Changing a nanobody against a Dictyostelium bromodomain

The target is the bromodomain of the ankyrin repeat, bromo and BTB domain-containing protein DDB_G0293800 from Dictyostelium discoideum.

Target sequence: SMNEKNLTFCKGLINGMFKKKTSLAFQRPVDPLAEGIPDYFDVIKHPMDLGTIKGKLDNNGYSTIKDFAADVRLMFENALTYNADSSPVWKHAKTLLNAFDQKFLQN

Starting nanobody, numbered sequentially along the chain: QVQLQESGGGLVQPGGSLRLSCAASGFNIGRYLMYWVRQAPGEGREWVSVIDWSGGTAYYADSVKGRFTIARDNVKNTLYLLMDSLKSDDTAVYYCAAERPHSRSDDDLDHWGQGTQVTVSS

Predicted starting complex, target first:
């Protein structure tokens, strides 16, 4: 598992994202039937969301900080892949991913 | 037929309160992000508040924070906006909107109501 300093840093990043209204679409797993997007799992083979990442952090589910970052990037890259690039969720994913990369590289 | 219908608007004095309702039909709001947006005469639309699908997380524009409360009742398929301490600047048509968080279409918001007028005047 990650050391305490790195775990605190990752939890801070995730908690910071939860505070932003632009993260609302990412806070829970996509439910394709309920959301009327039945092709979602045809396009996205490895779903990920903030709630799942938070749960993994809370349960020592990441061996390295690199594994944590991979899940964060997967989550946003799924949104960039599935959604039209003119959509609000695509733009939110792009912005949040850029902000994540900036903060992650600075540590 | 998919529809969002706002109600509860009206004329109120400064400092007064109103409760807006937005009833959905033809779809289930339970997996949608729900918004209140307002438009004053001669101005663009202004985002007011948004609430997640479960009602656990809500956000507010700075201009209404501490005075307005957004809530949803997924069983009744209805969105609410409780407006307290109303000011003349709050005069606008208030729209509810439902946004599908993931979509292959180019739509920014999936469904809009027709609006309800709120007028704050002495």

Every structure and binding effect described here is a computed prediction, and nothing has been measured.

The first variant, E99D, shortens a glutamate in the binder's CDR3 loop that rests against target Pro88. The change is predicted to be neutral. Asp99 keeps the charge but only grazes the proline, which suggests that close contact here adds little. The starting design remains the baseline, the best design so far and the one on which each change is made.

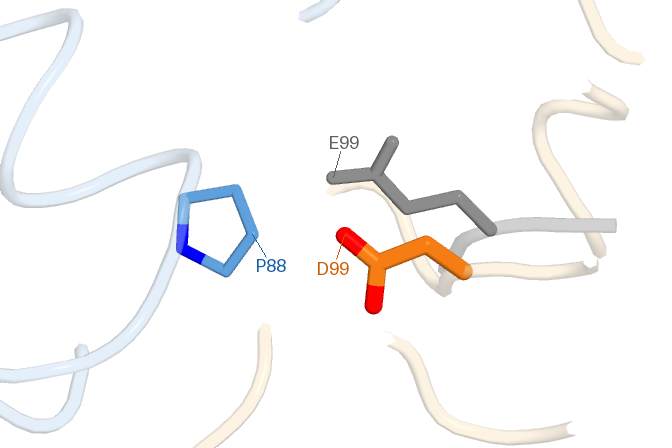
E99D beside target Pro88, with the old side chain in gray, the new one in orange and the target in blue. Throughout, dashed lines are the polar contacts of just the one model drawn; some don't hold up in repeat predictions, and the text doesn't count them.

Next, R100Q replaces a CDR3 arginine that hydrogen-bonds to the backbone of target Glu35. This is predicted to be harmless, though it brings no gain and is not kept. Gln100 makes no lasting contact with the target, so the bond seems dispensable in this baseline.

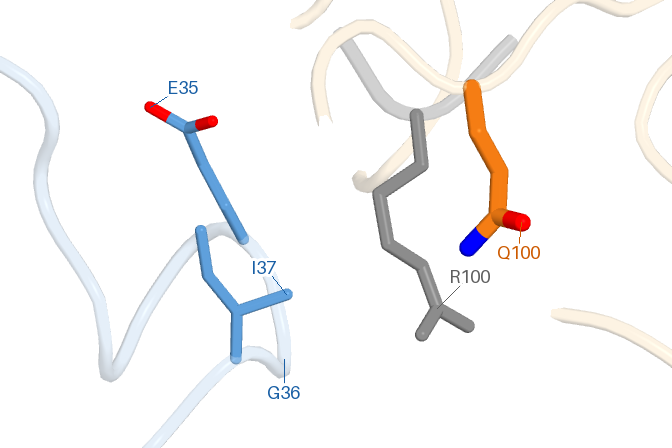
R100Q near target Glu35, Gly36 and Ile37.

R100P exchanges the same arginine, with its bond to target Glu35, for proline. Again the predicted effect is neutral, and Arg100 stays. Pro100 has no persistent partner on the target, and the loop apparently accommodates its restricted backbone.

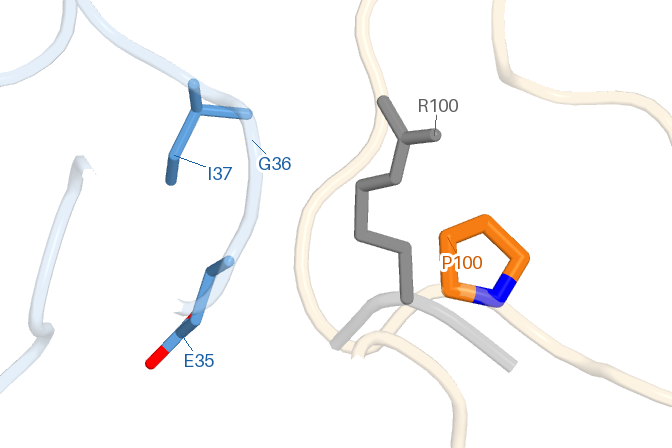
R100P near target Glu35, Gly36 and Ile37.

D108N removes the charge from a CDR3 aspartate that has no regular contact with the target. The variant is level with the baseline by the score and is set aside. Asn108 does not engage the target either, which probably explains why the charge matters so little.

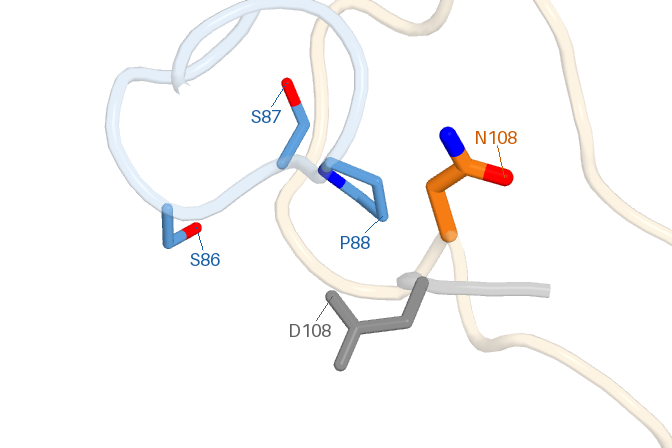
D108N with target Ser86, Ser87 and Pro88.

Binder Arg104, also in CDR3, forms a salt bridge with target Asp39 and lies against Tyr82. R104F puts an aromatic ring in its place. The change is predicted to destabilize the complex and is dropped. The variant cannot be placed reliably on the target, so its contacts are unknown. Phenylalanine could in principle lie against a tyrosine, but it has no charge to offer Asp39.

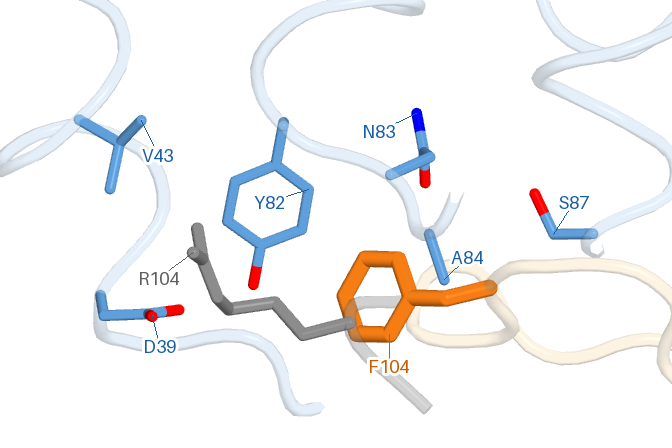
R104F laid onto the baseline's pose, with target Asp39, Val43 and Tyr82.

R104Y tries tyrosine in place of the same arginine between target Asp39 and Tyr82. This variant is also inferior by the score, and Arg104 is retained. No dependable binding arrangement emerges. A hydroxyl can donate a hydrogen bond, but it appears to be a poor substitute for a positive charge on a flexible chain.

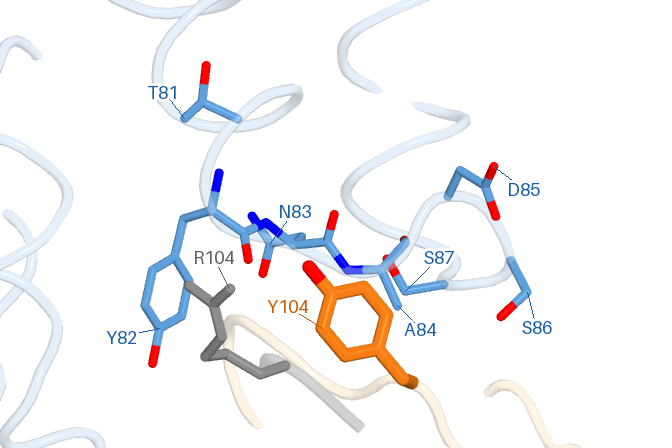
R104Y laid onto the baseline's pose, with target Thr81 through Ser87.

In CDR2, D52E lengthens an aspartate that only brushes target Leu24. The change is predicted to be neutral and is not carried forward. Glu52 does settle against Leu24 and forms a salt bridge with target Arg28. The cost of ordering and desolvating the longer side chain may cancel these gains, so added contacts need not mean a better design.

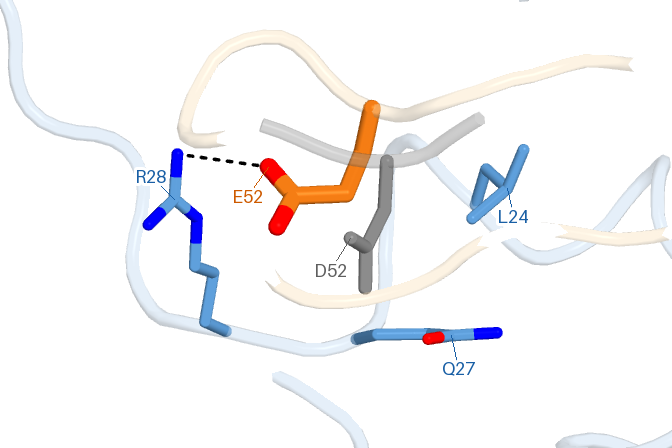
D52E with target Leu24, Gln27 and Arg28.

R31H alters a CDR1 arginine that makes only glancing contact with target Ala34 and Glu35. It is predicted to stabilize the complex, and the variant becomes the baseline. His31 hydrogen-bonds to the backbone of target Ala34 and Gly36 and fits against both, as well as Glu35. The compact polar ring probably suits this stretch, where a helix gives way to a loop, better than a long, mobile arginine does.

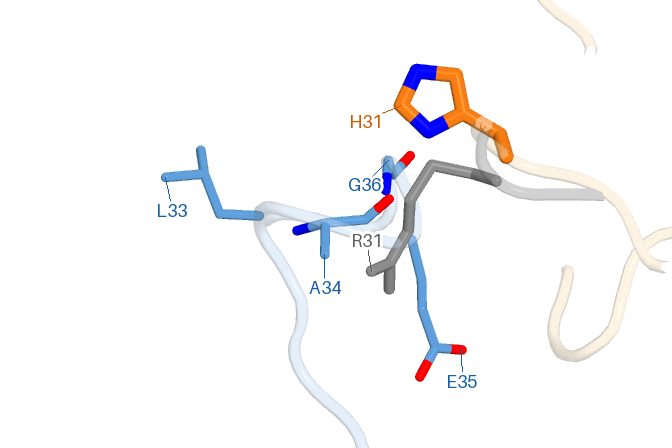
R31H, with the old binder laid onto the new pose, beside target Leu33, Ala34, Glu35 and Gly36.

H102R changes a CDR3 histidine that sits among target Val30, Ile37 and Tyr82 and hydrogen-bonds to Asn83 and the backbone of Ala25. The variant is superior by the score, so the baseline now carries both R31H and H102R. Arg102 keeps the backbone bond, lies against target Ala25, Val30, Glu35, Ile37, Asn83 and Val89, and adds a salt bridge with Glu35. Its hydrocarbon stem likely suits the nonpolar surroundings while its charged tip pairs with the acid, outweighing the loss of the Tyr82 contact and the Asn83 hydrogen bond.

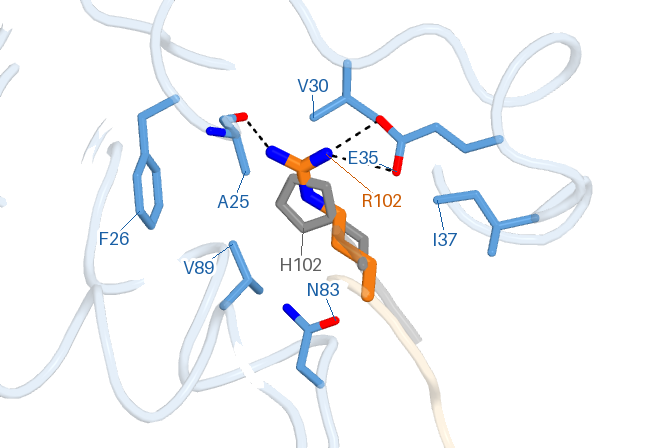
H102R among target Ala25, Val30, Glu35, Ile37, Asn83 and Val89.

D106E extends a CDR3 aspartate that, in this baseline, just reaches target Ser86. The predicted effect is neutral, and Asp106 stays. Glu106 leans on Ser86 and hydrogen-bonds to it, but also approaches target Asp85. Repulsion between the two acids may offset the closer fit.

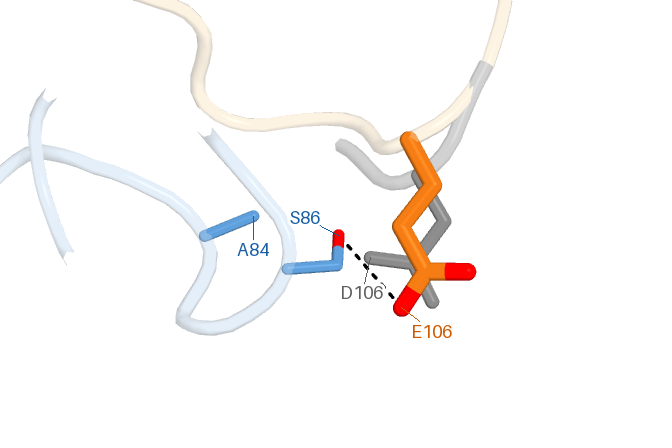
D106E with target Ala84 and Ser86.

R102L substitutes leucine for the arginine that bonds to target Ala25 and Glu35 amid Val30, Ile37 and Val89. The change is predicted to be strongly deleterious and is rejected. The modelled placement is too uncertain to assign contacts. Histidine and arginine can both donate side-chain hydrogen bonds and leucine cannot, which suggests that nonpolar contact alone does not satisfy this site.

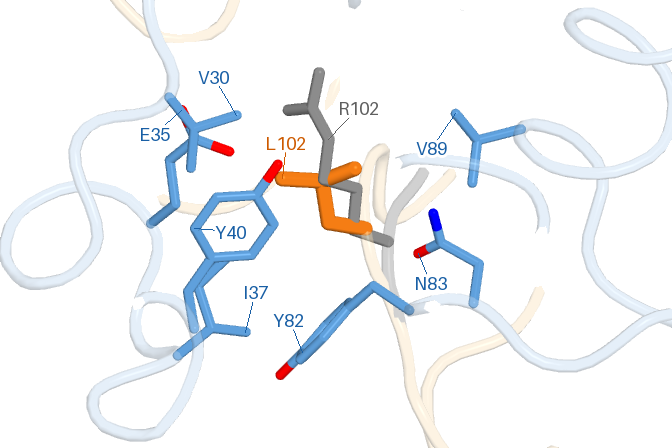
R102L among target Val30, Glu35, Ile37, Tyr82, Asn83 and Val89.

L33I swaps the binder's Leu33, a CDR1 residue resting on target Leu24, for its isomer. This is predicted to be harmless, with no advantage, and the baseline stands. Ile33 meets the same target leucine, so the contact seems to tolerate either branching pattern.

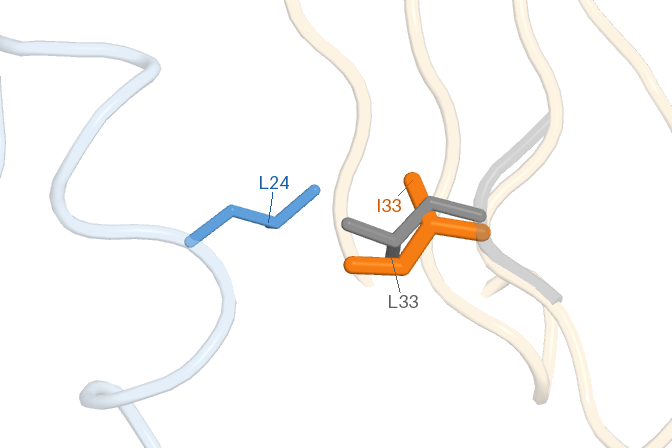
Binder change L33I beside target Leu24.

R104L returns to the arginine that pairs with target Asp39 and lies along Tyr82, now with a hydrogen bond to the Tyr82 backbone too. The variant is far inferior by the score and is discarded. It has no trustworthy position on the target. Aromatic and aliphatic replacements have both fared poorly, and the lost salt bridge is a plausible common cause.

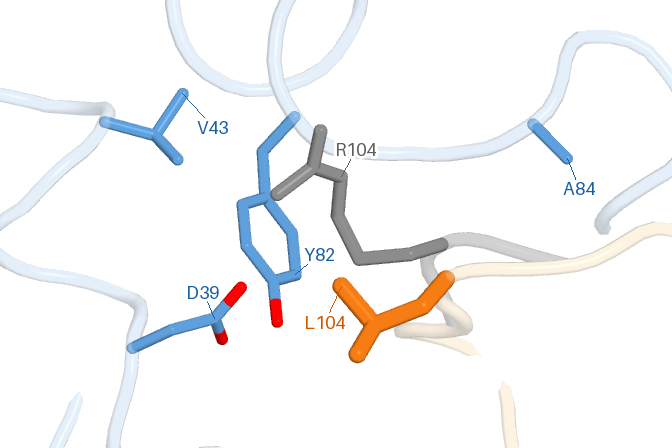
R104L with target Asp39, Val43, Tyr82 and Ala84.

I29F enlarges a CDR1 isoleucine that has no sustained contact with the target. The change is predicted to be beneficial and joins R31H and H102R in the baseline. Phe29 also stays off the target, but binder Arg100 gains hydrogen bonds to the backbone of target Glu35 and Gly36. The ring may help arrange the binding loops from within the nanobody, although its own contacts do not explain the result.

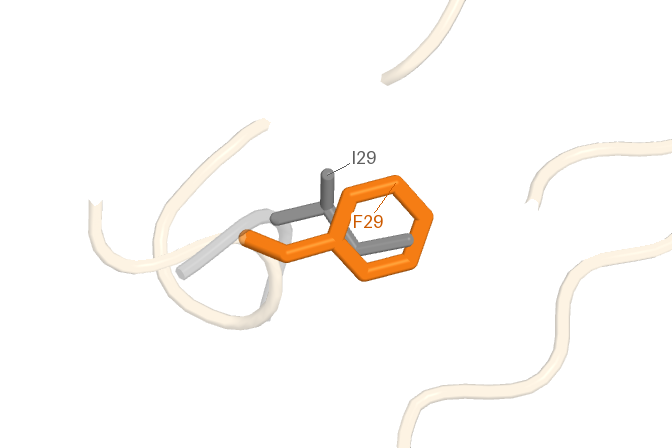
I29F, with no target residue close enough to be drawn.

E99L puts a nonpolar side chain in place of the glutamate against target Pro88. It is predicted to be harmful, so Glu99 is kept. Leu99 still rests on the proline, and binder Tyr59 gains contact with target Gln27, so the contacts do not account for the loss. Since aspartate was tolerated earlier, an acidic or polar group here may support the shape of CDR3.

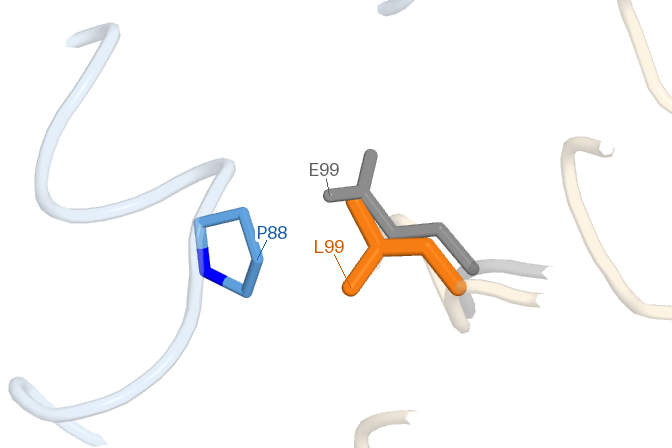
E99L beside target Pro88.

R100S shortens the arginine that now bonds to the backbone of target Glu35 and Gly36. This is predicted to destabilize the complex greatly, and the baseline is unchanged. The variant's position on the target is unresolved. Serine is probably too short to make those bonds, yet glutamine and proline gave up the Glu35 bond in the starting design without penalty. Arg100 may have become more important after the intervening changes, or serine may be especially unsuitable for the loop; these variants cannot separate the two explanations.

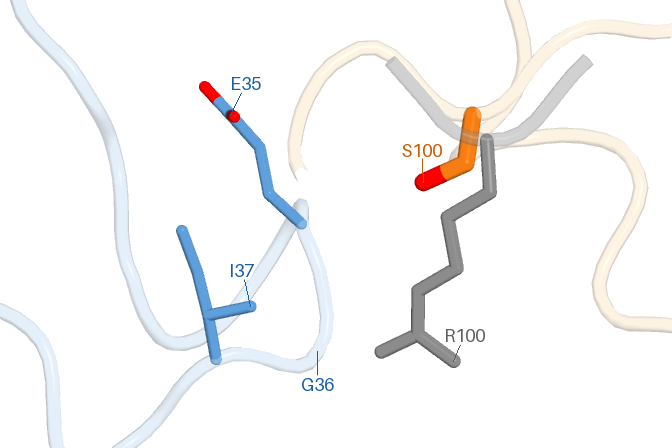
R100S near target Glu35, Gly36 and Ile37.

The best design overall combines I29F, R31H and H102R. It is far superior to the starting nanobody by the score, and its interface is predicted with confidence.

Final sequence: QVQLQESGGGLVQPGGSLRLSCAASGFNFGHYLMYWVRQAPGEGREWVSVIDWSGGTAYYADSVKGRFTIARDNVKNTLYLLMDSLKSDDTAVYYCAAERPRSRSDDDLDHWGQGTQVTVSS

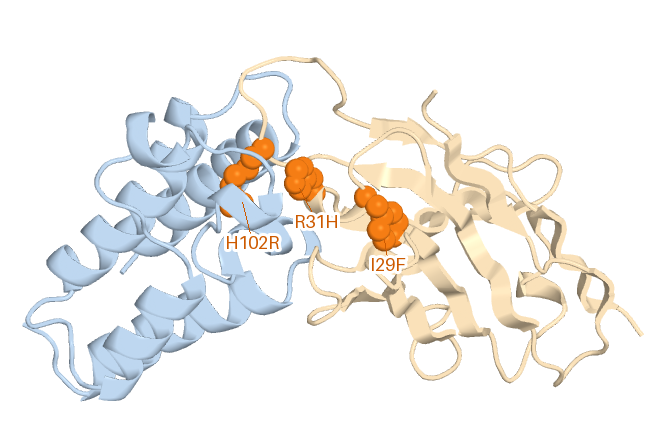
The whole final complex, with the target in pale blue, the binder in pale orange and the side chains changed by I29F, R31H and H102R as orange spheres.

Against this target, the predictions favor an interface led by CDR3. Binder position 102 does best with arginine, which combines nonpolar contact, a bond to the backbone of target Ala25 and a salt bridge with Glu35. Position 104 favors arginine for target Asp39 and Tyr82. Alongside them, the backbone of binder Pro101 bonds to target Val89, and that of binder Ser103 to target Asn83 and Ala84. The target's Glu35 and Gly36 are well served by a compact histidine at binder position 31 and, in the final design, arginine at 100, with phenylalanine at 29 apparently helping indirectly.

A second patch gathers binder Leu33, Val50, Asp52, Thr57 and Tyr59 around target Leu24. The conservative changes tried there, at 33 and 52, are predicted to be neutral, as are those at 106 and 108 in CDR3. The predictions argue against leucine at 99 or 102, aromatic or aliphatic residues at 104, and serine at 100 in the final background. Even beside nonpolar target residues, they favor keeping the charged, hydrogen-bonding side chains at these positions.